The target is a bacterial DUF5615 domain-containing protein, or possibly one domain of it, with this sequence: MTRLLLDQGLPRSTARLLAAAGWDVAHVGDIGLSRAEDLQILEHAREQGRTCVTLDADFHALLATSEAKSPSAIRIRREGLNGKAISDLLLKVWPDIESAVNEGALVTITARSVRVRALPVTTKKT

The site is made mostly of helices and neighboring loops, and mixes charged, polar and nonpolar side chains. The binder is an antibody Fv, which starts as: VH: QVQLVQSGAEVKKPGASVKVSCKAFGYTSTEELFHWVRQAPGQGLEWVGWIIPKSGNTNYAQKFQGRVTMTRDTSISTAYMELSRLRSDDTAVYYCARDSNSSGEGQIWGQGTMVTVSS VL: DIQMTQSPSSVSASVGDRVTIACRASESINDDLNWYQQRPGKAPQLLIYAAFLLVSGVPSRFSGSGSGTDFTLTINSLQPEDFATYYCQQDHSDRWTFGGGTKLEIK

Predicted complex (target, then binder):
């Protein structure tokens, strides 16, 4: 069961379309978190077992600096996408990232690539 | 299967307050938004605001800020909207609606409550 | 707040006609546009969400199109039960706003 939490930067229609495709998707605006701080949103997602989806770097930065194990987060770095295009993109890439997301991952989706980085993010010394 | 049932019609004088209730039957969720929307006779739909029953958090349309208070009692699955300092142009049918993040099949409206404000 | 401008305010049409109703947002709302039907004395009913998705049970003669700021509701082959008032509404923000409505009347 795919369970997502979309932040305020994503359209409501993306949540609606993914739900119509059978995913369990919440949007922060539909659960009263539209004005919440990023950390509060991450905590809610962790409690609910949801993967966060965002258009900016804030969740990735917070998860990396705190060395958190969860929640997984997906950052979409593609401009000009409407709600349908974002929904289609997530449906298309999901088979490739599902296993990593289920184990804890930061995913970044660009026009050219899908990058996956396991959580927790650790600083490596040589 | 989910049904929203609102309180009965009210007749008020200018300057009074009115409190409309909206009780949910069937499934109860405290995290979903309850919207309030009004419609004056012969006019369009006007959003008043929303409340989240679990947290009590609210958001009001600017036009009603300072005059509307939305509350809830989760033990009886009921949301409330109170409008104070009534004037004649507050005469309207007031609807509650449950908003769901699922498909459009999750949106349910109450039957409406007529509030008449007259001298 | 995001303003929704709906046109026309009324339409006269016959059973079997094709009708289009326009809705314009004051800023981009992506696909976050809903359409409602309201019969006299009844609560509004959601017909279309996410600009183009039909609610289960809504007849296929209804369709929605558009994205960004300009949206259209189309009713193909009007039936007697379609004579009602139609509203567009945005949920792009957490503060709903509605268009002014379009009354569809029998000619």
């Amino acid at each position: 069961m795919t369970r997502l939490l979309l932040d305020q930067g994503l359209p409501r229609s993306t949540a609606r379309l993914l739900a119509a495709a059978g995913w369990d998707v919440a949007h922060v605006g539909d659960i009263g978190l539209s004005r919440a701080e990023d950390l509060q949103i991450l905590e809610h997602a962790r409690e609910q077992g949801r993967t966060c989806v965002t258009l900016d770097a804030d969740f990735h930065a917070l998860l990396a600096t705190s060395e958190a194990k969860s929640p997984s987060a997906i950052r979409i770095r593609r401009e000009g996408l409407n709600g349908k295009a974002i929904s289609d993109l997530l449906l298309k890439v999901w088979p490739d990232i599902e296993s990593a997301v289920n184990e804890g991952a930061l995913v970044t989706i660009t026009a050219r690539s899908v990058r996956v980085r396991a959580l927790p993010v650790t600083t490596k010394k040589t | 299967q989910v049904q929203l049932v609102q309180s009965g019609a009210e007749v008020k004088k200018p300057g009074a307050s009115v409190k409309v209730s909206c009780k949910a039957f069937g499934y109860t969720s405290t995290e979903e938004l309850f919207h309030w929307v009004r419609q004056a006779p012969g006019q369009g739909l006007e959003w008043v605001g929303w409340i989240i029953p679990k947290s009590g958090n609210t958001n009001y349309a600017q036009k009603f800020q300072g005059r509307v208070t939305m509350t809830r009692d989760t033990s009886i699955s009921t949301a409330y909207m109170e409008l104070s300092r009534l004037r004649s142009d507050d005469t309207a049918v007031y609807y509650c609606a449950r908003d769901s993040n699922s498909s459009g099949e999750g949106q349910i409206w109450g039957q409406g409550t007529m509030v008449t404000v007259s001298s | 707040d995001i303003q929704m401008t709906q046109s026309p305010s009324s339409v006269s049409a016959s059973v079997g006609d094709r009708v289009t109703i326009a809705c314009r947002a004051s800023e981009s709302i992506n696909d976050d546009l809903n359409w409602y039907q309201q019969r006299p004395g009844k609560a509004p009913q959601l017909l279309i969400y996410a600009a183009f998705l039909l609610v289960s049970g809504v007849p296929s003669r209804f369709s929605g199109s558009g994205s960004g700021t300009d949206f259209t509701l189309t009713i193909n082959s009007l039936q007697p039960e379609d004579f009602a008032t139609y509203y567009c509404q945005q949920d792009h923000s957490d503060r709903w706003t509605f268009g002014g409505g379009t009354k569809l009347e029998i000619k």

Binder residues always carry a VH or VL label, and unlabelled residues, such as Arg12 and Arg16 in the site, are the target's. Numbering runs sequentially along each chain and follows no antibody scheme. All structures and outcomes here are computed predictions, and none has been measured.

In the VH S103G variant, the binder's predicted hold on the target is essentially unchanged. VH Ser103, in CDR-H3, only grazes Ala19, and the glycine only grazes Arg16, so there seems to be little to lose. The starting sequence remains the working design.

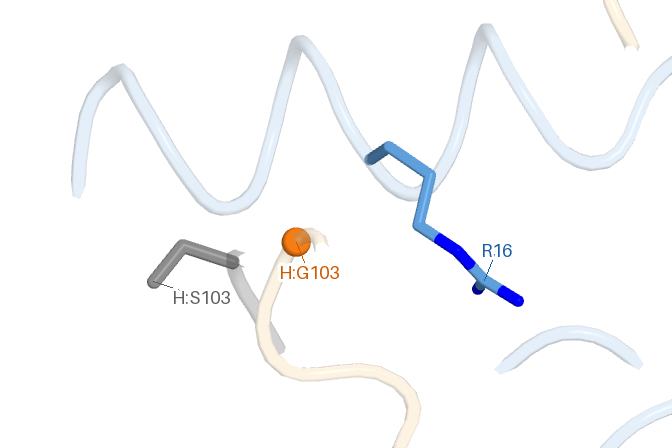
VH S103G near Arg16, with the old side chain in gray, the new one in orange and target residues in blue. Each close-up shows one of several predicted models, with close polar atoms joined by dashes; the text counts only contacts that most of the models share.

Introducing VH S100N and VL F52D greatly decreases predicted affinity. VH Ser100 in CDR-H3 has no stable contact, while VL Phe52 in CDR-L2 rests against Leu17 and Lys84. Putting a charge beside the leucine is a plausible cost, but this candidate cannot be placed reliably on the target, so its contacts are unknown.

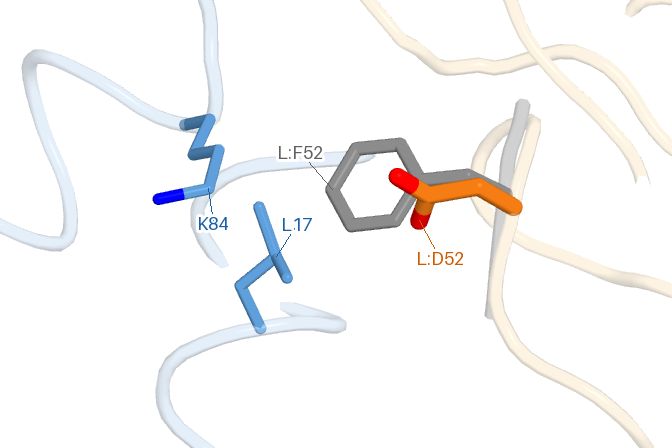
VL F52D, overlaid on the working design's pose, beside Leu17 and Lys84.

Against the working design, VL N30W with VL H92Q is computed to be negative for binding. In CDR-L1, VL Asn30 lies against Pro11 and Asn82 and hydrogen-bonds to the Gly83 backbone, whereas the bulky tryptophan keeps only Pro11. In CDR-L3, the backbone hydrogen bond from VL His92 to Arg12 gives way to glancing contacts with Gln8 and Arg12. Either loss could be responsible.

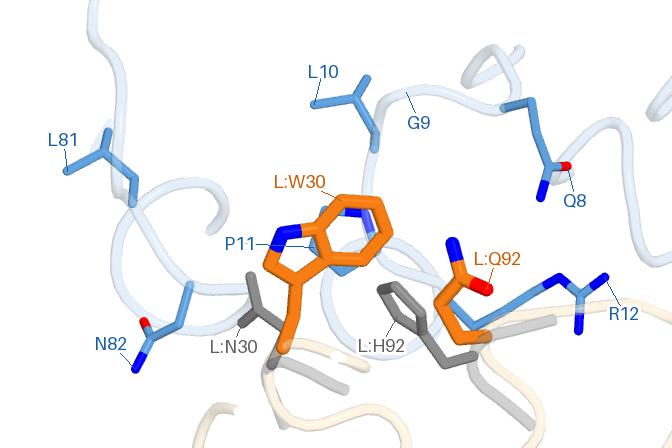
VL N30W and VL H92Q among target residues including Gln8, Pro11, Arg12 and Asn82.

The next candidate pairs VL N30S with VL D91E, and predicted binding is greatly enhanced. The small serine gives up Asn82 but keeps Pro11 and the bond to Gly83. In CDR-L3, glutamate retains the aspartate's salt bridge to Arg16 and its backbone hydrogen bond to Arg12, and now also packs against Arg12, perhaps thanks to its extra methylene.

Elsewhere, the VH Ser102 backbone bonds to Arg16, VL Ala50 meets Leu17, and VL Ser67 bonds to Asn82. The gain cannot be assigned to either mutation alone, and both enter the working design.

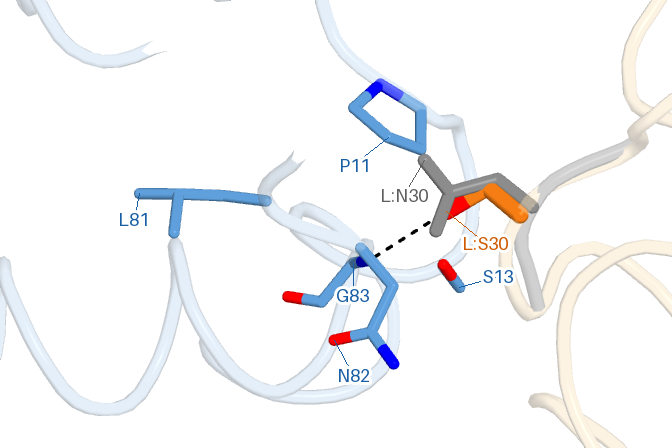
VL N30S with Pro11, Ser13, Leu81, Asn82 and Gly83.

With VH S103G on this new background, the modelled interface binds about the same. Serine and glycine both brush Arg16 and Ala19. The VH Ser102 backbone bond to Arg16 disappears, which suggests it contributes little, and the mutation is not kept.

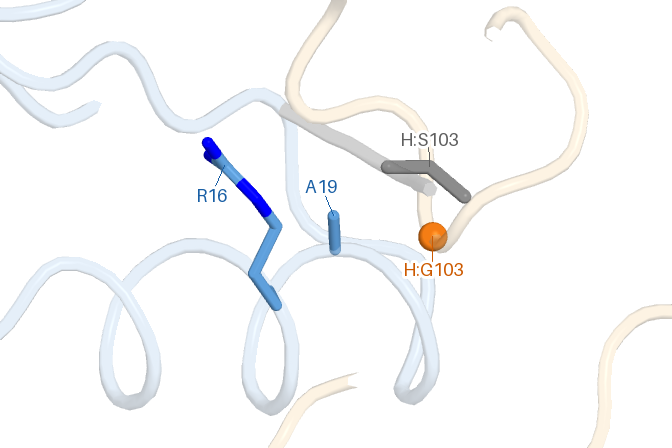
VH S103G beside Arg16 and Ala19.

In the VH N101K variant, the predicted hold on the target is stronger. The CDR-H3 asparagine grazes Arg16, while lysine lightly reaches Val25, Asp30 and Ile31. A positive charge near Asp30 may be favorable, but no salt bridge appears, and such faint contacts do not settle the cause. VH Lys101 joins the working design.

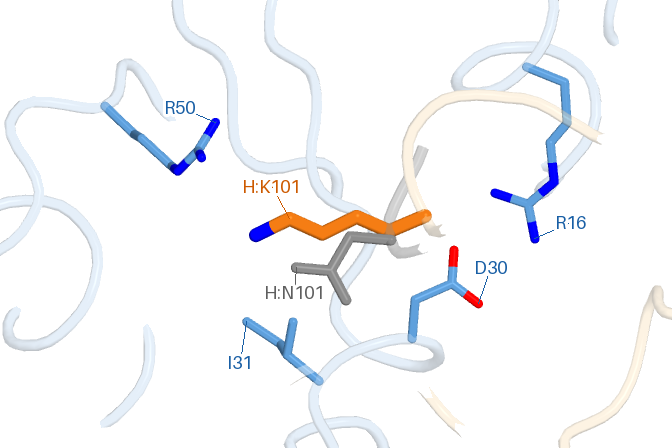
VH N101K with Arg16, Asp30, Ile31 and Arg50.

Introducing VH L33H and VH K101D decreases predicted affinity. In CDR-H1, histidine trades the leucine's packing on Asp30 for a hydrogen bond to the Gly29 backbone. The aspartate brushes Arg16 and Asp30, reversing the charge beside an acidic target residue, which may be unfavorable. VH Ser102 gains contacts, but others vanish, including VH Ile52 on Ile31 and VL Ala50 on Leu17. Neither mutation is kept.

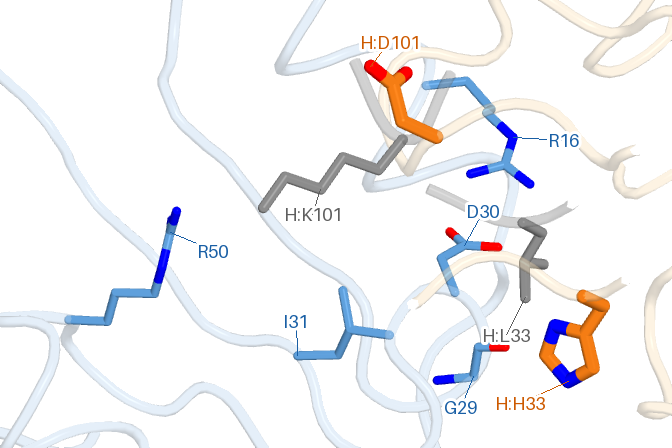
VH L33H and VH K101D near Arg16, Gly29, Asp30 and Ile31.

VH S103A with VL F52D is computed to be strongly negative for binding. The alanine settles against Ala20, where serine only grazed Arg16 and Ala19, but the aspartate loses the phenylalanine's contacts with Leu17 and Lys84 and forms no salt bridge with that lysine. Since VH position 103 tolerates glycine, VL F52D is the likelier cause, though it is not tested alone.

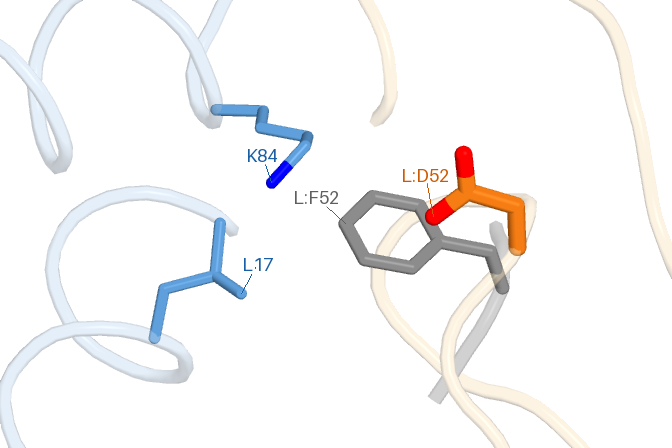
VL F52D beside Leu17 and Lys84.

Here VH D99G and VL D94G are examined, and predicted binding is greatly diminished. VH Asp99 in CDR-H3 sits near the like charge of Asp30, so glycine, which makes no lasting contact, might relieve some repulsion. However, VL Asp94 in CDR-L3 makes a salt bridge to Arg12 and a hydrogen bond to Ser34, and glycine supplies neither. That loss may dominate, along with VL Ser30 letting go of Pro11 and Gly83.

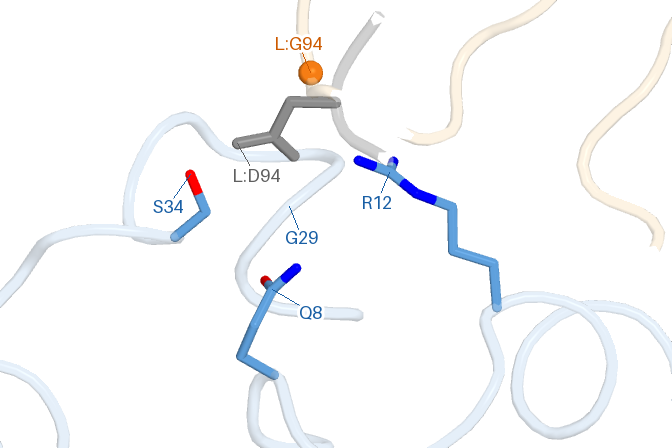
VL D94G with Gln8, Arg12, Gly29 and Ser34.

With VH I52S and VL D32E, the modelled interface binds far worse. In CDR-H2, serine loses the isoleucine's contact with Ile31. In CDR-L1, VL Asp32 nestles against Pro11 and Arg12, bonding to the backbones of Arg12 and Ser13 and to the Ser13 side chain. Glutamate keeps only the Arg12 contacts, and the binder shifts on the target. The longer acid may fit this tight network poorly, although the two mutations cannot be separated.

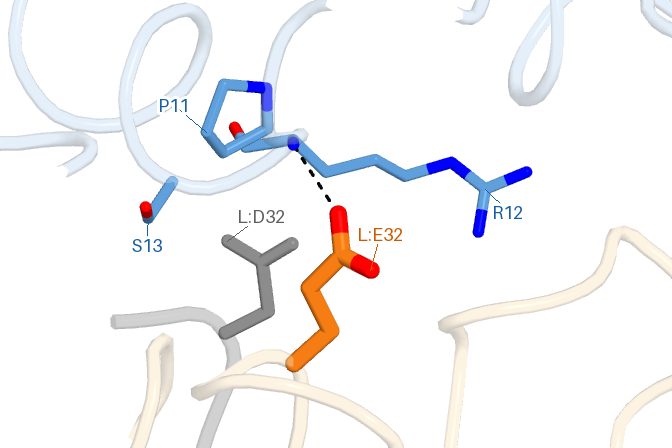
VL D32E with Pro11, Arg12 and Ser13.

In the VH P53A variant, the predicted hold is about the same. Neither proline nor alanine at this CDR-H2 position makes lasting contact with the target, and the working design keeps its proline.

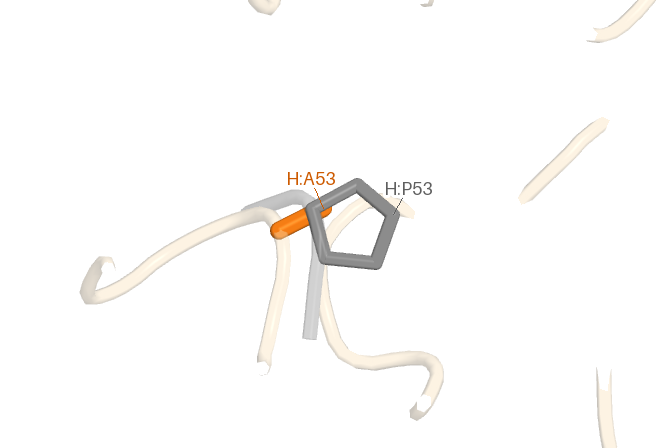
VH P53A, with no target residue close enough to be drawn.

Introducing VL F52M and VL D94P lowers predicted affinity. Methionine still lies against Lys84 but misses Leu17. Proline touches Arg12, yet has no charge for the salt bridge and no polar side chain for Ser34, and the neighboring VL Ser93 loses its backbone bond to Arg12. Both mutations may contribute, and neither is kept.

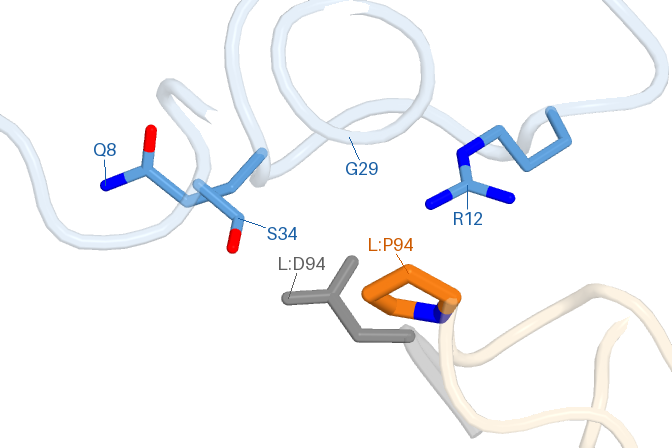
VL D94P with Gln8, Arg12, Gly29 and Ser34.

Compared with the working design, VH I52S with VL F52D is computed to be negative for binding. Serine only skims Ile31, and aspartate again leaves Leu17 and Lys84. VH Glu31 and VH Leu33 find new contacts, but the VL Asp94 salt bridge to Arg12 breaks. The contacts do not clearly explain why this drop is milder than in the earlier VL F52D candidates.

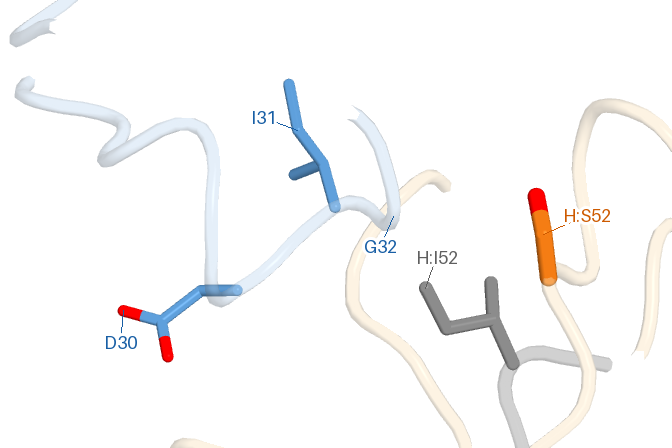
VH I52S beside Asp30, Ile31 and Gly32.

The next candidate combines VH K101Y with VL D94Y, and predicted binding is greatly diminished. VH Tyr101 leaves the neighborhood of Asp30 to lie against Arg16, while VL Tyr94 covers Arg12, Gly29 and Ser34. The added aromatic packing apparently cannot make up for losing the lysine's charge, the aspartate's salt bridge and hydrogen bond, or both.

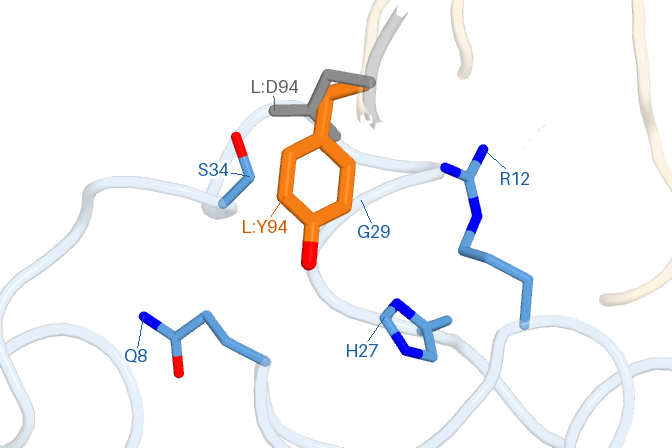
VL D94Y with Gln8, Arg12, His27, Gly29 and Ser34.

With VH S55T and VL L53T, the modelled interface binds better. VH position 55 in CDR-H2 has no stable contact before or after, and VL Thr53 in CDR-L2 rests on Leu17 as the leucine did. VL Asp31 gains a hydrogen bond to Ser13 and packing on Gly83, while VL Ser30 loses its Gly83 bond and VL Phe52 leaves Leu17. The smaller side chain at VL position 53 may let these loops resettle, but the cause is uncertain. Both mutations enter the working design.

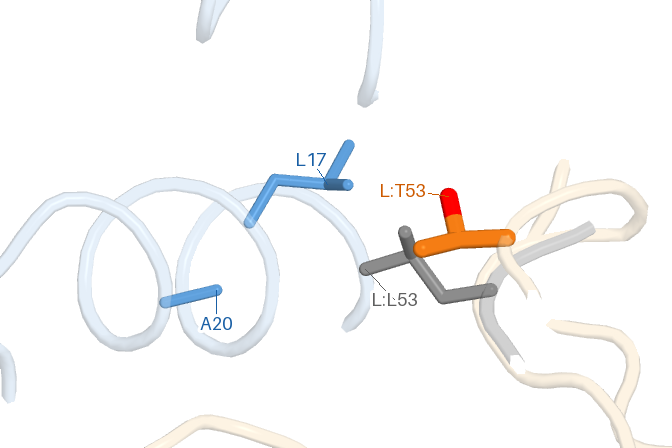
VL L53T beside Leu17 and Ala20.

Introducing VH L33D and VL D94L greatly decreases predicted affinity. The first replaces packing against Asp30 with a like charge close to it. The second touches Gly29 and Ser34 but gives up the Arg12 salt bridge and the Ser34 hydrogen bond. Each plausibly worsens the charge match, and neither is kept.

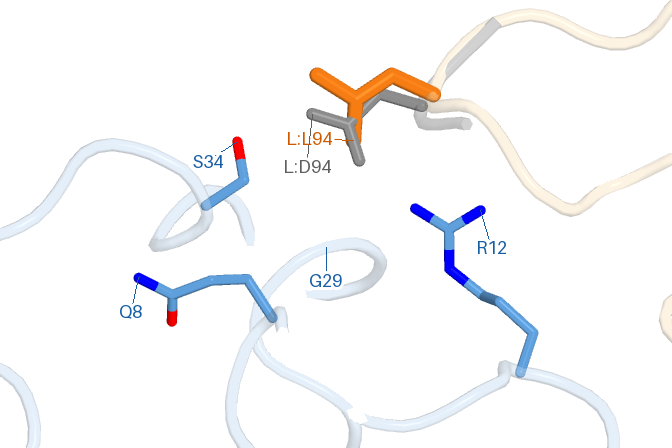
VL D94L with Gln8, Arg12, Gly29 and Ser34.

The best design overall carries VH S55T, VH N101K, VL N30S, VL L53T and VL D91E, and is predicted to bind far better than the start, with a confidently modelled interface. Its sequence is: VH: QVQLVQSGAEVKKPGASVKVSCKAFGYTSTEELFHWVRQAPGQGLEWVGWIIPKTGNTNYAQKFQGRVTMTRDTSISTAYMELSRLRSDDTAVYYCARDSKSSGEGQIWGQGTMVTVSS VL: DIQMTQSPSSVSASVGDRVTIACRASESISDDLNWYQQRPGKAPQLLIYAAFTLVSGVPSRFSGSGSGTDFTLTINSLQPEDFATYYCQQEHSDRWTFGGGTKLEIK

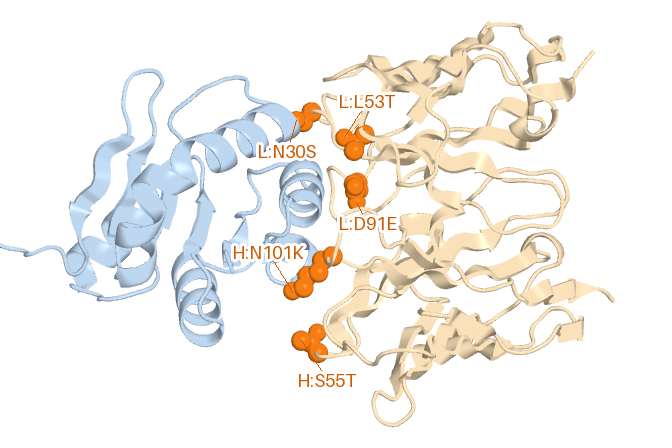
The whole final complex, with the target in pale blue, the binder in pale orange and side chains that differ from the start as orange spheres.

The predictions favor a binder whose VL loops surround Arg12, Ser13 and Arg16 with well-placed acids. VL Asp32 bonds to Arg12 and Ser13, VL Glu91 pairs with Arg16, and VL Asp94 links Arg12 and Ser34. The CDR-L3 backbone adds bonds to Arg12, VL Asp31 reaches Ser13 and the stretch from Asn82 to Lys84, and VH Asp99 ends up paired with Arg16. Around this core, the favored design has a small polar residue at VL position 30, compact VL Ala50 and VL Thr53 on Leu17, nonpolar VH Leu33 and VH Ile52 on Asp30 and Ile31, and lysine at VH position 101.

The predictions disfavor removing the acid at VL position 94, lengthening it at VL position 32, or placing tryptophan at VL position 30. They also disfavor new acids near Asp30 and aspartate at VL position 52, even though VL Phe52 is no longer a main contact in the best design. Each of these cautions comes from paired mutations, so the best supported are those that recur: keep VL Asp94 and avoid VL F52D.